The target is a SET domain-containing protein-lysine N-methyltransferase.

Target sequence: MSSMILGRSKVGKAVFAGRDFVKGEMIIEFTGPLLKKKDLPKRLKPEDDRYVQISKDEFMGASDDFDDYINHSCDPNSGLKEIKGKLILFTIKDIKKGEEITWDYSTTMAEDDWVMACKCGGPNCRKKIGDFKDLPKDLQQKYIQLGIVPQFALDEA

Starting binder sequence: NDFEIKSDADIDAAIDEAIRLVAEANGGPIESKFSREEVREAAKQFRGKDSYFRLQRFLRRMLRQ

In silico complex, binder last:
Amino acid sequence: MSSMILGRSKVGKAVFAGRDFVKGEMIIEFTGPLLKKKDLPKRLKPEDDRYVQISKDEFMGASDDFDDYINHSCDPNSGLKEIKGKLILFTIKDIKKGEEITWDYSTTMAEDDWVMACKCGGPNCRKKIGDFKDLPKDLQQKYIQLGIVPQFALDEA
Amino acid sequence: NDFEIKSDADIDAAIDEAIRLVAEANGGPIESKFSREEVREAAKQFRGKDSYFRLQRFLRRMLRQ
């Protein structure tokens, strides 16, 4: 059985664990074209649902693979680690088969432009998605200790 | 490269496009936890900015909650 299953939540496509994962396990490398802000397309295509900030000036666009569909949670079970220039999603707690795989989008944000209301519904939902530097300091430290905050976001904090 | 978002009409048009794109990507409409009015109010953060792409990305992420 595949380690990941593309399925649905009430709000669209989502990625679910196809097997049990233990804490600290590699899930998938995030890939896609690297685009500077000036080279971003004027319009998104229907399938272009993922642009992840990778530096102050660059985004990683859609890969057309599972990493495009992994949703946000303020109480995530996974996080992105920057390893030798790659972004790789790892579990940060045990995940049982059938659970949705999620990460906290704020861990890679240094946008300075906007904040979004959040209704992810988790027990510790912050009610907003915004830049890493604006998270509560205890949460910033937790994410730093887990190694799931890239250097450019740390530099802004 | 980006278009400036000047008016409430620009915001409304962007929301309409985002709703169509999300529905197309999903293969049908989704049930967002945010009303259109909540999405429009949040989108006003982009007024005066010339980044239609960022507005579209923001709207799709918000609608998909």

All structures and outcomes described here are computed predictions of the binding interface, not measurements.

## Round 1: Position 64

Changing the binder's Arg64 to Ile is predicted to diminish binding. In the starting design, this third-helix arginine forms a salt bridge with the target's Asp49 and hydrogen bonds to its Asn71 and Lys13 backbone. An isoleucine side chain can make none of these, which may explain the loss, although the variant has no reliable pose to inspect.

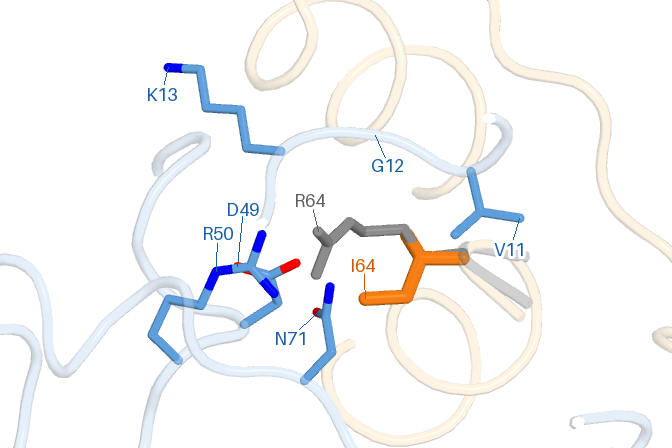
Arg64 to Ile near the target's Lys13, Asp49 and Asn71, with the old side chain gray, the new one orange and target residues blue. Here and below, any dashes link polar atoms that lie close in one sampled model; only those that persist from model to model count as bonds in the text.

## Round 2: Positions 30, 33 and 34

With Ile30 to Ser, Lys33 to Trp and Phe34 to Trp, predicted binding is much weaker. In the parent sequence, this binder loop rests Ile30 on the target's Val11, hydrogen bonds through Lys33 to its Lys119, and lays Phe34 along its Ala117, Cys118 and Lys119. Serine offers less nonpolar surface and the tryptophans may crowd the site, but the placement is uncertain and no edit can be singled out.

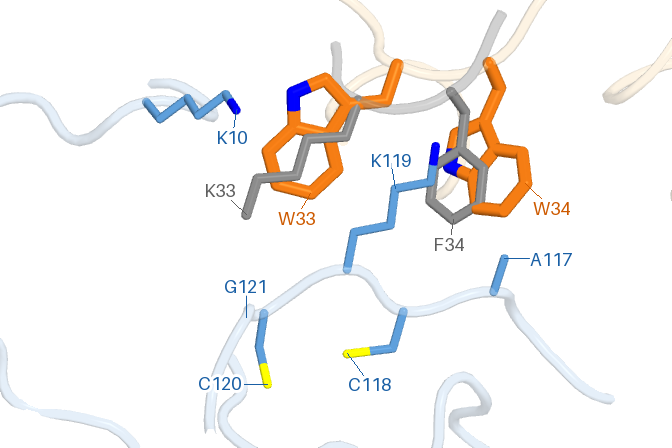
Lys33 to Trp and Phe34 to Trp beside the target's Ala117, Cys118 and Lys119.

## Round 3: Position 34

Phe34 to Tyr, on its own, is strongly disfavored by the calculation. The edit adds only a hydroxyl to the ring lying against the target's Ala117 to Lys119, yet the binder no longer docks convincingly. The site may lack either room or a hydrogen-bonding partner for that group.

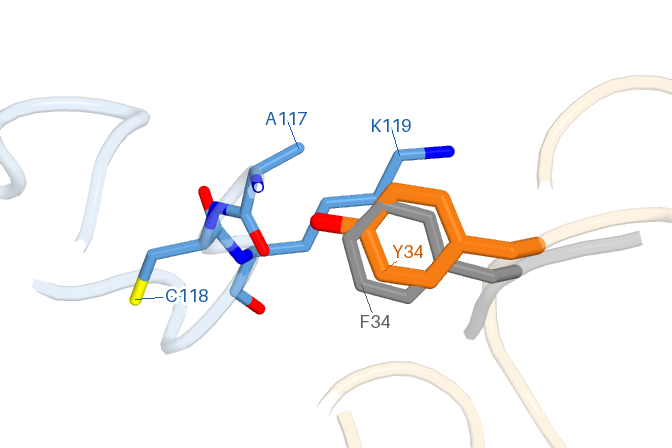
Phe34 to Tyr against the target's Ala117, Cys118 and Lys119.

## Round 4: Positions 26, 53 and 60

The combination of Asn26 to Ser, Phe53 to Val and Arg60 to Leu comes out far behind in the prediction. The binder's Asn26 hydrogen bonds to the target's Arg8, Phe53 covers the target's Leu40, Leu44 and Tyr51, and Arg60 bonds to the backbone of the target's Lys45 and Pro46. Serine and valine have shorter reach, and leucine has no side-chain donor. Any of these could matter, and the variant's pose is too uncertain to say which.

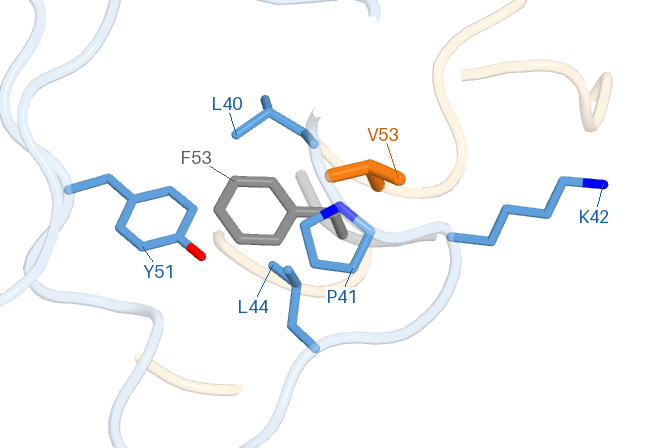
Phe53 to Val near the target's Leu40, Leu44 and Tyr51.

## Round 5: Positions 5, 34 and 60

Together, Ile5 to Leu, Phe34 to His and Arg60 to Leu are predicted to diminish binding sharply, leaving no trustworthy pose. The binder's Ile5 has no consistent contact to lose. More plausible causes are the smaller, more polar ring facing the target's Ala117 to Lys119, and the removal of the arginine that bonds to its Lys45 and Pro46 backbone.

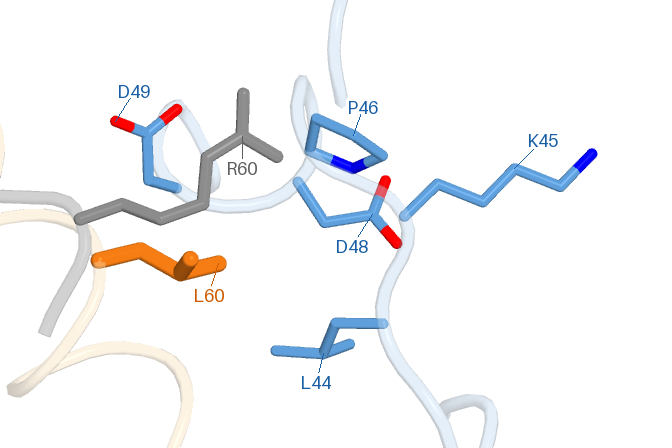
Arg60 to Leu near the target's Leu44, Lys45, Pro46 and Asp49.

## Round 6: Position 26

Lengthening Asn26 to Gln makes predicted binding much weaker. This first-helix asparagine bonds to the target's Arg8 through both backbone and side chain. Glutamine keeps the amide but carries it one carbon farther out, perhaps spoiling that geometry, though no dependable structure confirms this.

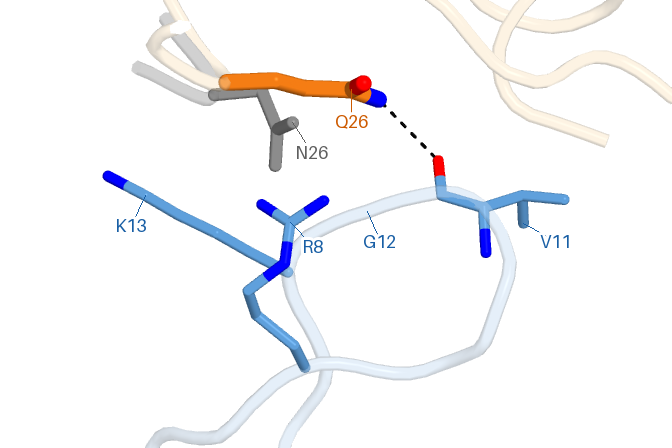
Asn26 to Gln beside the target's Arg8, Val11 and Lys13.

## Round 7: Positions 42, 57 and 64

Ala42 to Gln, Arg57 to Leu and Arg64 to Ile are jointly predicted to boost binding, and the variant becomes the parent sequence. Where alanine made no lasting contact, Gln42 reaches from the second helix to touch the target's Ala117 and hydrogen bond to its backbone. Leu57 stays against the target's Tyr51, giving up arginine's hydrogen bond to that backbone, its contact with Phe59 and its salt bridge with Glu111. Ile64 only grazes the target's Val11 and Arg50.

Elsewhere, the binder's Lys49 replaces its Arg54 as the salt-bridge partner of the target's Asp113. Since Ile64 alone was disfavored, the gain probably comes from the other edits or from the way the three combine.

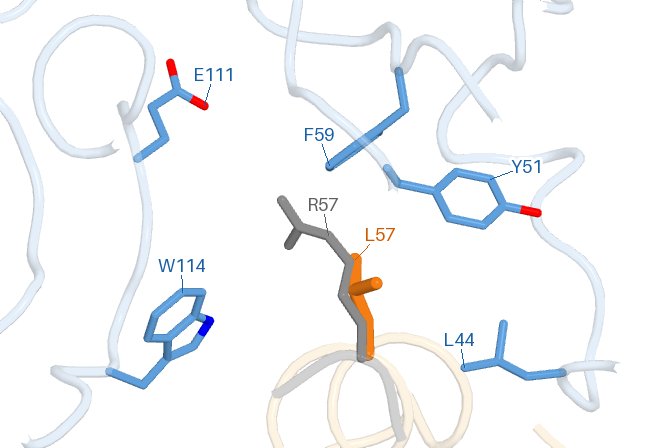
Arg57 to Leu among the target's Leu44, Tyr51, Phe59 and Glu111.

## Round 8: Positions 21, 31 and 38

The calculation heavily disfavors Leu21 to Tyr, Glu31 to Arg and Glu38 to Lys, and cannot settle on a pose. The binder's Leu21 sits against the target's Leu44, Lys45 and Pro46, where tyrosine may be too bulky. The charge reversals would put positive groups near the target's Lys10, which Glu31 brushes, and Lys119, with which Glu38 forms a salt bridge. Repulsion is thus another plausible cause.

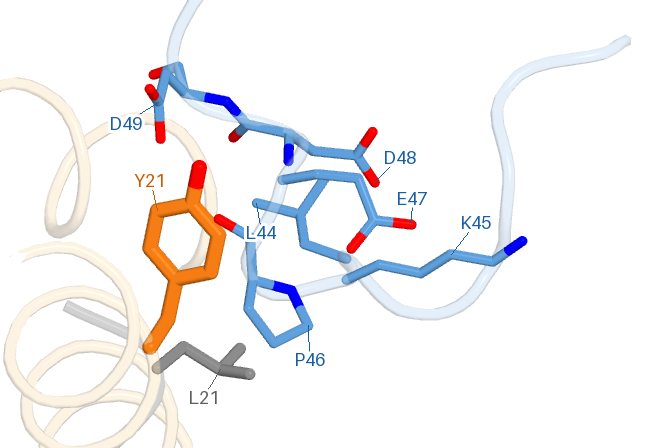
Leu21 to Tyr, laid onto the parent's pose, beside the target's Leu44, Lys45 and Pro46.

## Round 9: Positions 45, 53 and 58

Predicted binding falls steeply with Gln45 to Glu, Phe53 to Thr and Phe58 to Arg. Glu45 loses glutamine's contact with the target's Trp114 and its hydrogen bond to the Val115 backbone. Thr53 bonds to the target's backbone at Pro41 and Lys42 but no longer covers Leu40 or Tyr51. Arg58 pairs with the target's Glu111 and still touches Trp114, while leaving Met116. The binder's Lys49 also loses its salt bridge to the target's Asp113. The new polar contacts apparently cannot repay these losses, much of which is nonpolar packing.

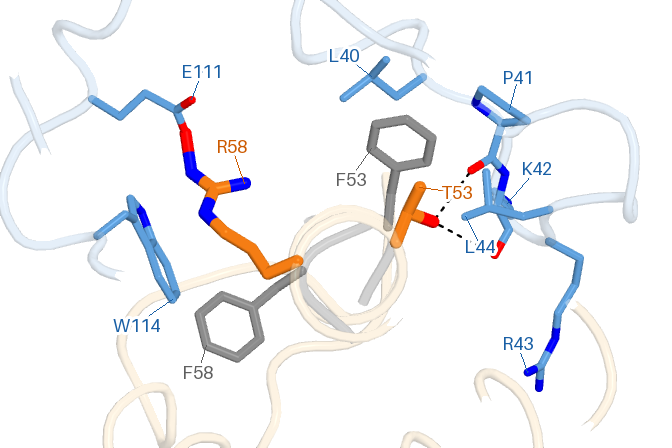
Phe53 to Thr and Phe58 to Arg near the target's Pro41, Leu44, Glu111 and Trp114.

## Round 10: Positions 56, 60 and 64

Gln56 to Met, Arg60 to Ala and Ile64 to Arg leave predicted binding essentially unchanged, and the parent sequence is kept. Met56 touches the target's Leu44, as glutamine did. Ala60 gives up arginine's bonds to the target's Lys45, Pro46 and Asp48 backbone and its salt bridge with Asp49. Arg64 takes over the pairing with Asp49, though close to the target's like-charged Arg50. This suggests that either binder position can supply the positive charge.

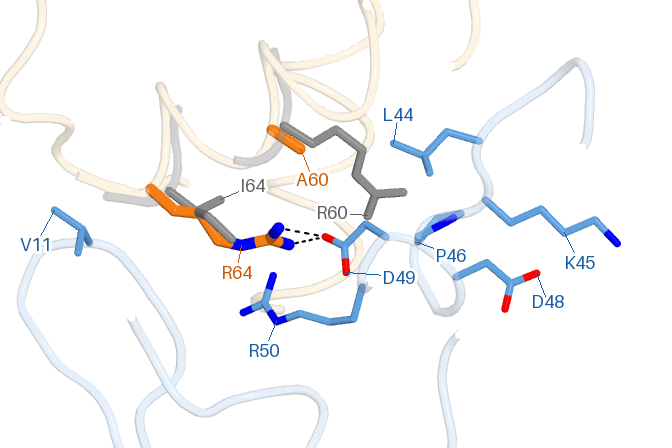
Arg60 to Ala and Ile64 to Arg around the target's Pro46, Asp49 and Arg50.

## Round 11: Position 3

The single edit Phe3 to Glu comes out ahead in the prediction and is carried forward. Near the binder's N terminus, phenylalanine leans on the target's Lys42 and Arg43. Glutamate keeps the contact with Lys42 and adds a salt bridge with Arg43, so an acid appears to suit this basic loop better than an aromatic ring.

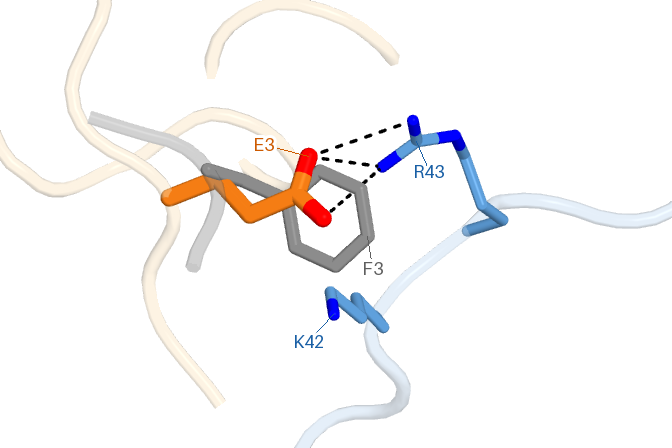
Phe3 to Glu beside the target's Lys42 and Arg43.

## Round 12: Position 61

Reversing the charge with Arg61 to Asp greatly weakens predicted binding, and the binder's placement becomes uncertain. The arginine hydrogen bonds to the target's Tyr51 backbone and lies against its Tyr105 and Met116. Aspartate is probably too short for that packing and cannot donate a side-chain hydrogen bond.

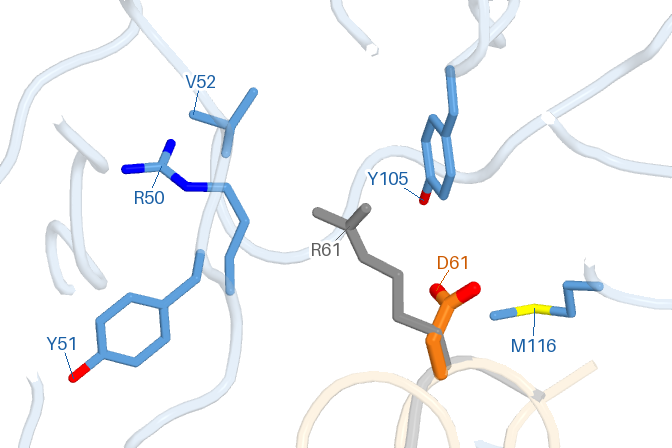
Arg61 to Asp, laid onto the parent's pose, near the target's Tyr51, Tyr105 and Met116.

## Round 13: Positions 22, 47 and 62

Val22 to Ala, Arg47 to Lys and Met62 to Leu are favored by the calculation, and all enter the parent sequence. Binder positions 22 and 47 make no persistent target contact before or after, and Leu62 rests on the target's Met116 as methionine did. The binder's Ala25 gains contact with the target's Pro46, while Gln56 loses a hydrogen bond to the target's Leu44 backbone. These small shifts do not clearly explain the gain.

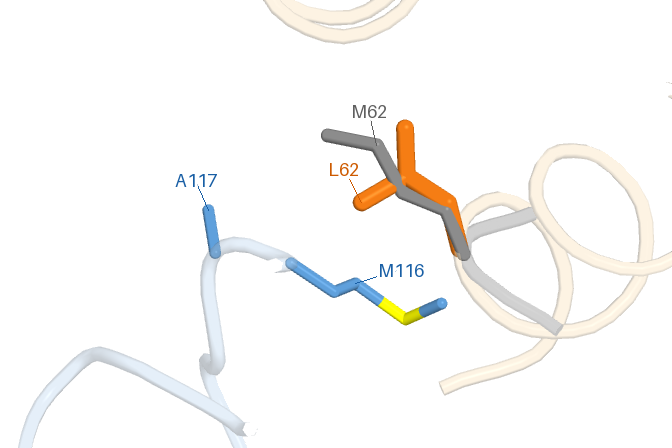
Met62 to Leu next to the target's Met116 and Ala117.

## Round 14: Position 34

For Phe34 to Leu, predicted binding is far weaker and no credible pose emerges. Leucine remains nonpolar but lacks the flat ring that spans the target's Ala117 to Lys119. Taken with the tyrosine result, this suggests that the site selects for phenylalanine's size and shape as well as its hydrophobicity.

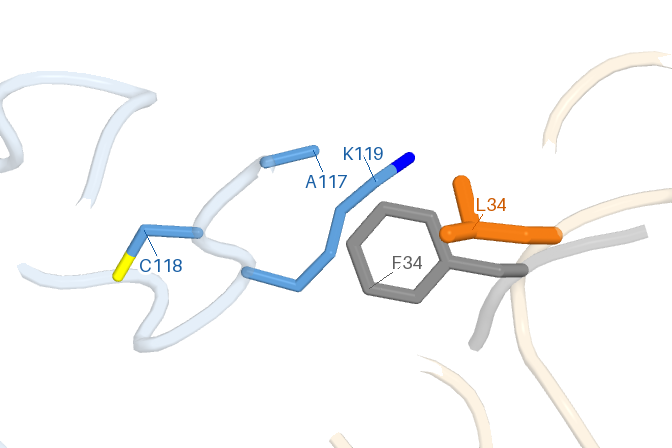
Phe34 to Leu against the target's Ala117, Cys118 and Lys119.

## Round 15: Positions 31, 43 and 53

A variant carrying Glu31 to Asp, Ala43 to Leu and Phe53 to Glu lands well behind in the prediction, without a reliable pose. The binder's Glu31 now forms a salt bridge with the target's Lys10, which the shorter aspartate might miss, while Ala43 has no regular target contact. Glu53 would place a charge on the largely nonpolar patch around the target's Leu40, Pro41, Leu44 and Tyr51.

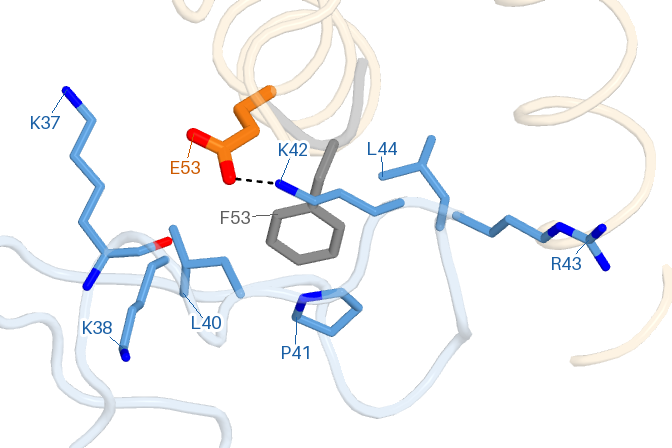
Phe53 to Glu near the target's Leu40, Pro41, Arg43 and Leu44.

## Round 16: Positions 1, 26 and 42

Asn1 to Gln, Asn26 to Asp and Gln42 to Ala are predicted to diminish binding severely. The binder's Asn1 hydrogen bonds to the target's Leu40 and Lys42 backbone, whereas Asn26 now only skims the target's Arg8 to Gly12. Alanine at position 42 cannot keep glutamine's bond to the target's Ala117 backbone and is unlikely to reach Met116. That loss is a reasonable suspect, but the pose is uncertain and the edits are not separated.

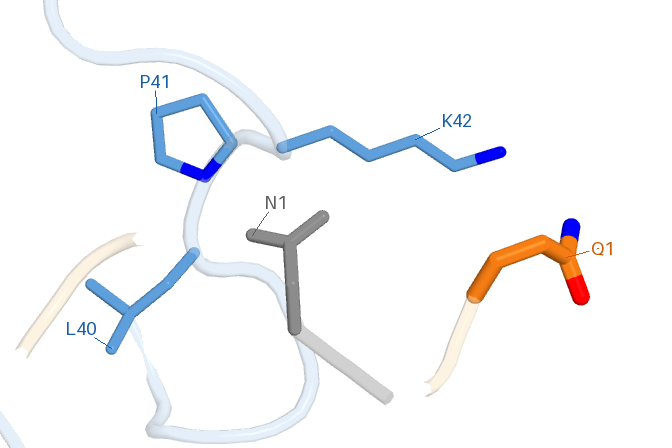
Asn1 to Gln, laid onto the parent's pose, beside the target's Leu40, Pro41 and Lys42.

## Round 17: Position 53

Phe53 to Glu alone is strongly disfavored by the calculation and yields no dependable pose. This edit is therefore enough to produce a loss like that of round 15. Although the target's Arg43 is nearby, a carboxylate seems a poor substitute for a ring covering its Leu40, Pro41, Leu44 and Tyr51.

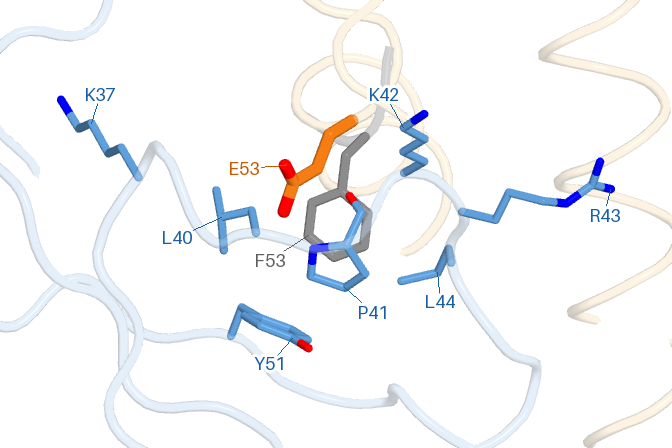
Phe53 to Glu, laid onto the parent's pose, among the target's Leu40, Arg43, Leu44 and Tyr51.

## The resulting design

The best design comes from round 13 and carries Phe3 to Glu, Val22 to Ala, Ala42 to Gln, Arg47 to Lys, Arg57 to Leu, Met62 to Leu and Arg64 to Ile. Its interface is modelled with confidence, and its predicted binding is much stronger than that of the starting design.

Final binder sequence: NDEEIKSDADIDAAIDEAIRLAAEANGGPIESKFSREEVREQAKQFKGKDSYFRLQLFLRRLLIQ

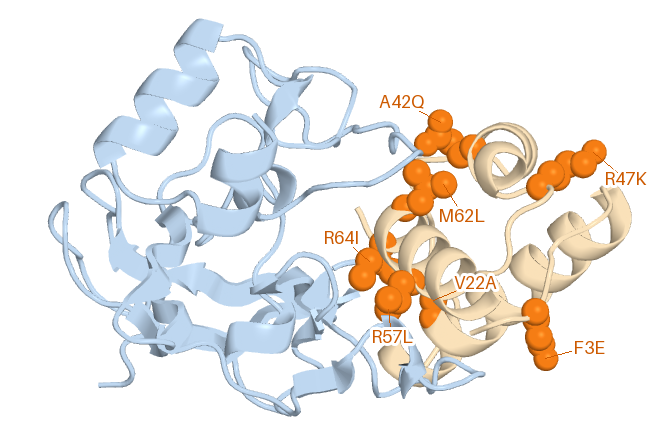
The whole final complex, with the target pale blue, the binder pale orange and side chains that differ from the start as orange spheres.

The predictions favor a binder that covers two regions of the target. Along the target's Trp114 to Lys119, the clearest preference is for the binder's Phe34. Phe46, Phe58 and Leu62 add nonpolar packing on the target's Trp114 or Met116, while Gln42 and Gln45 bond to exposed target backbone. Around the target's Leu40, Leu44, Pro46 and Tyr51, the binder's Phe53 appears central, supported by Leu21 and Leu57. Between these regions, the binder's long, positive Arg61 lies against the target's Tyr105 and Met116.

Around this core, the predictions favor complementary charges: binder Glu31 and Glu38 for the target's Lys10 and Lys119, Lys49 for its Asp113, and arginine at 60 or 64 for its Asp49. Glu3 is also favored, although its salt bridge with the target's Arg43 is not among the final model's steady contacts. The calculation argues against replacing Phe34 even with similar residues, putting an acid at 53 or 61, lengthening Asn26 in the starting design, and trading broad nonpolar contact for scattered polar bonds.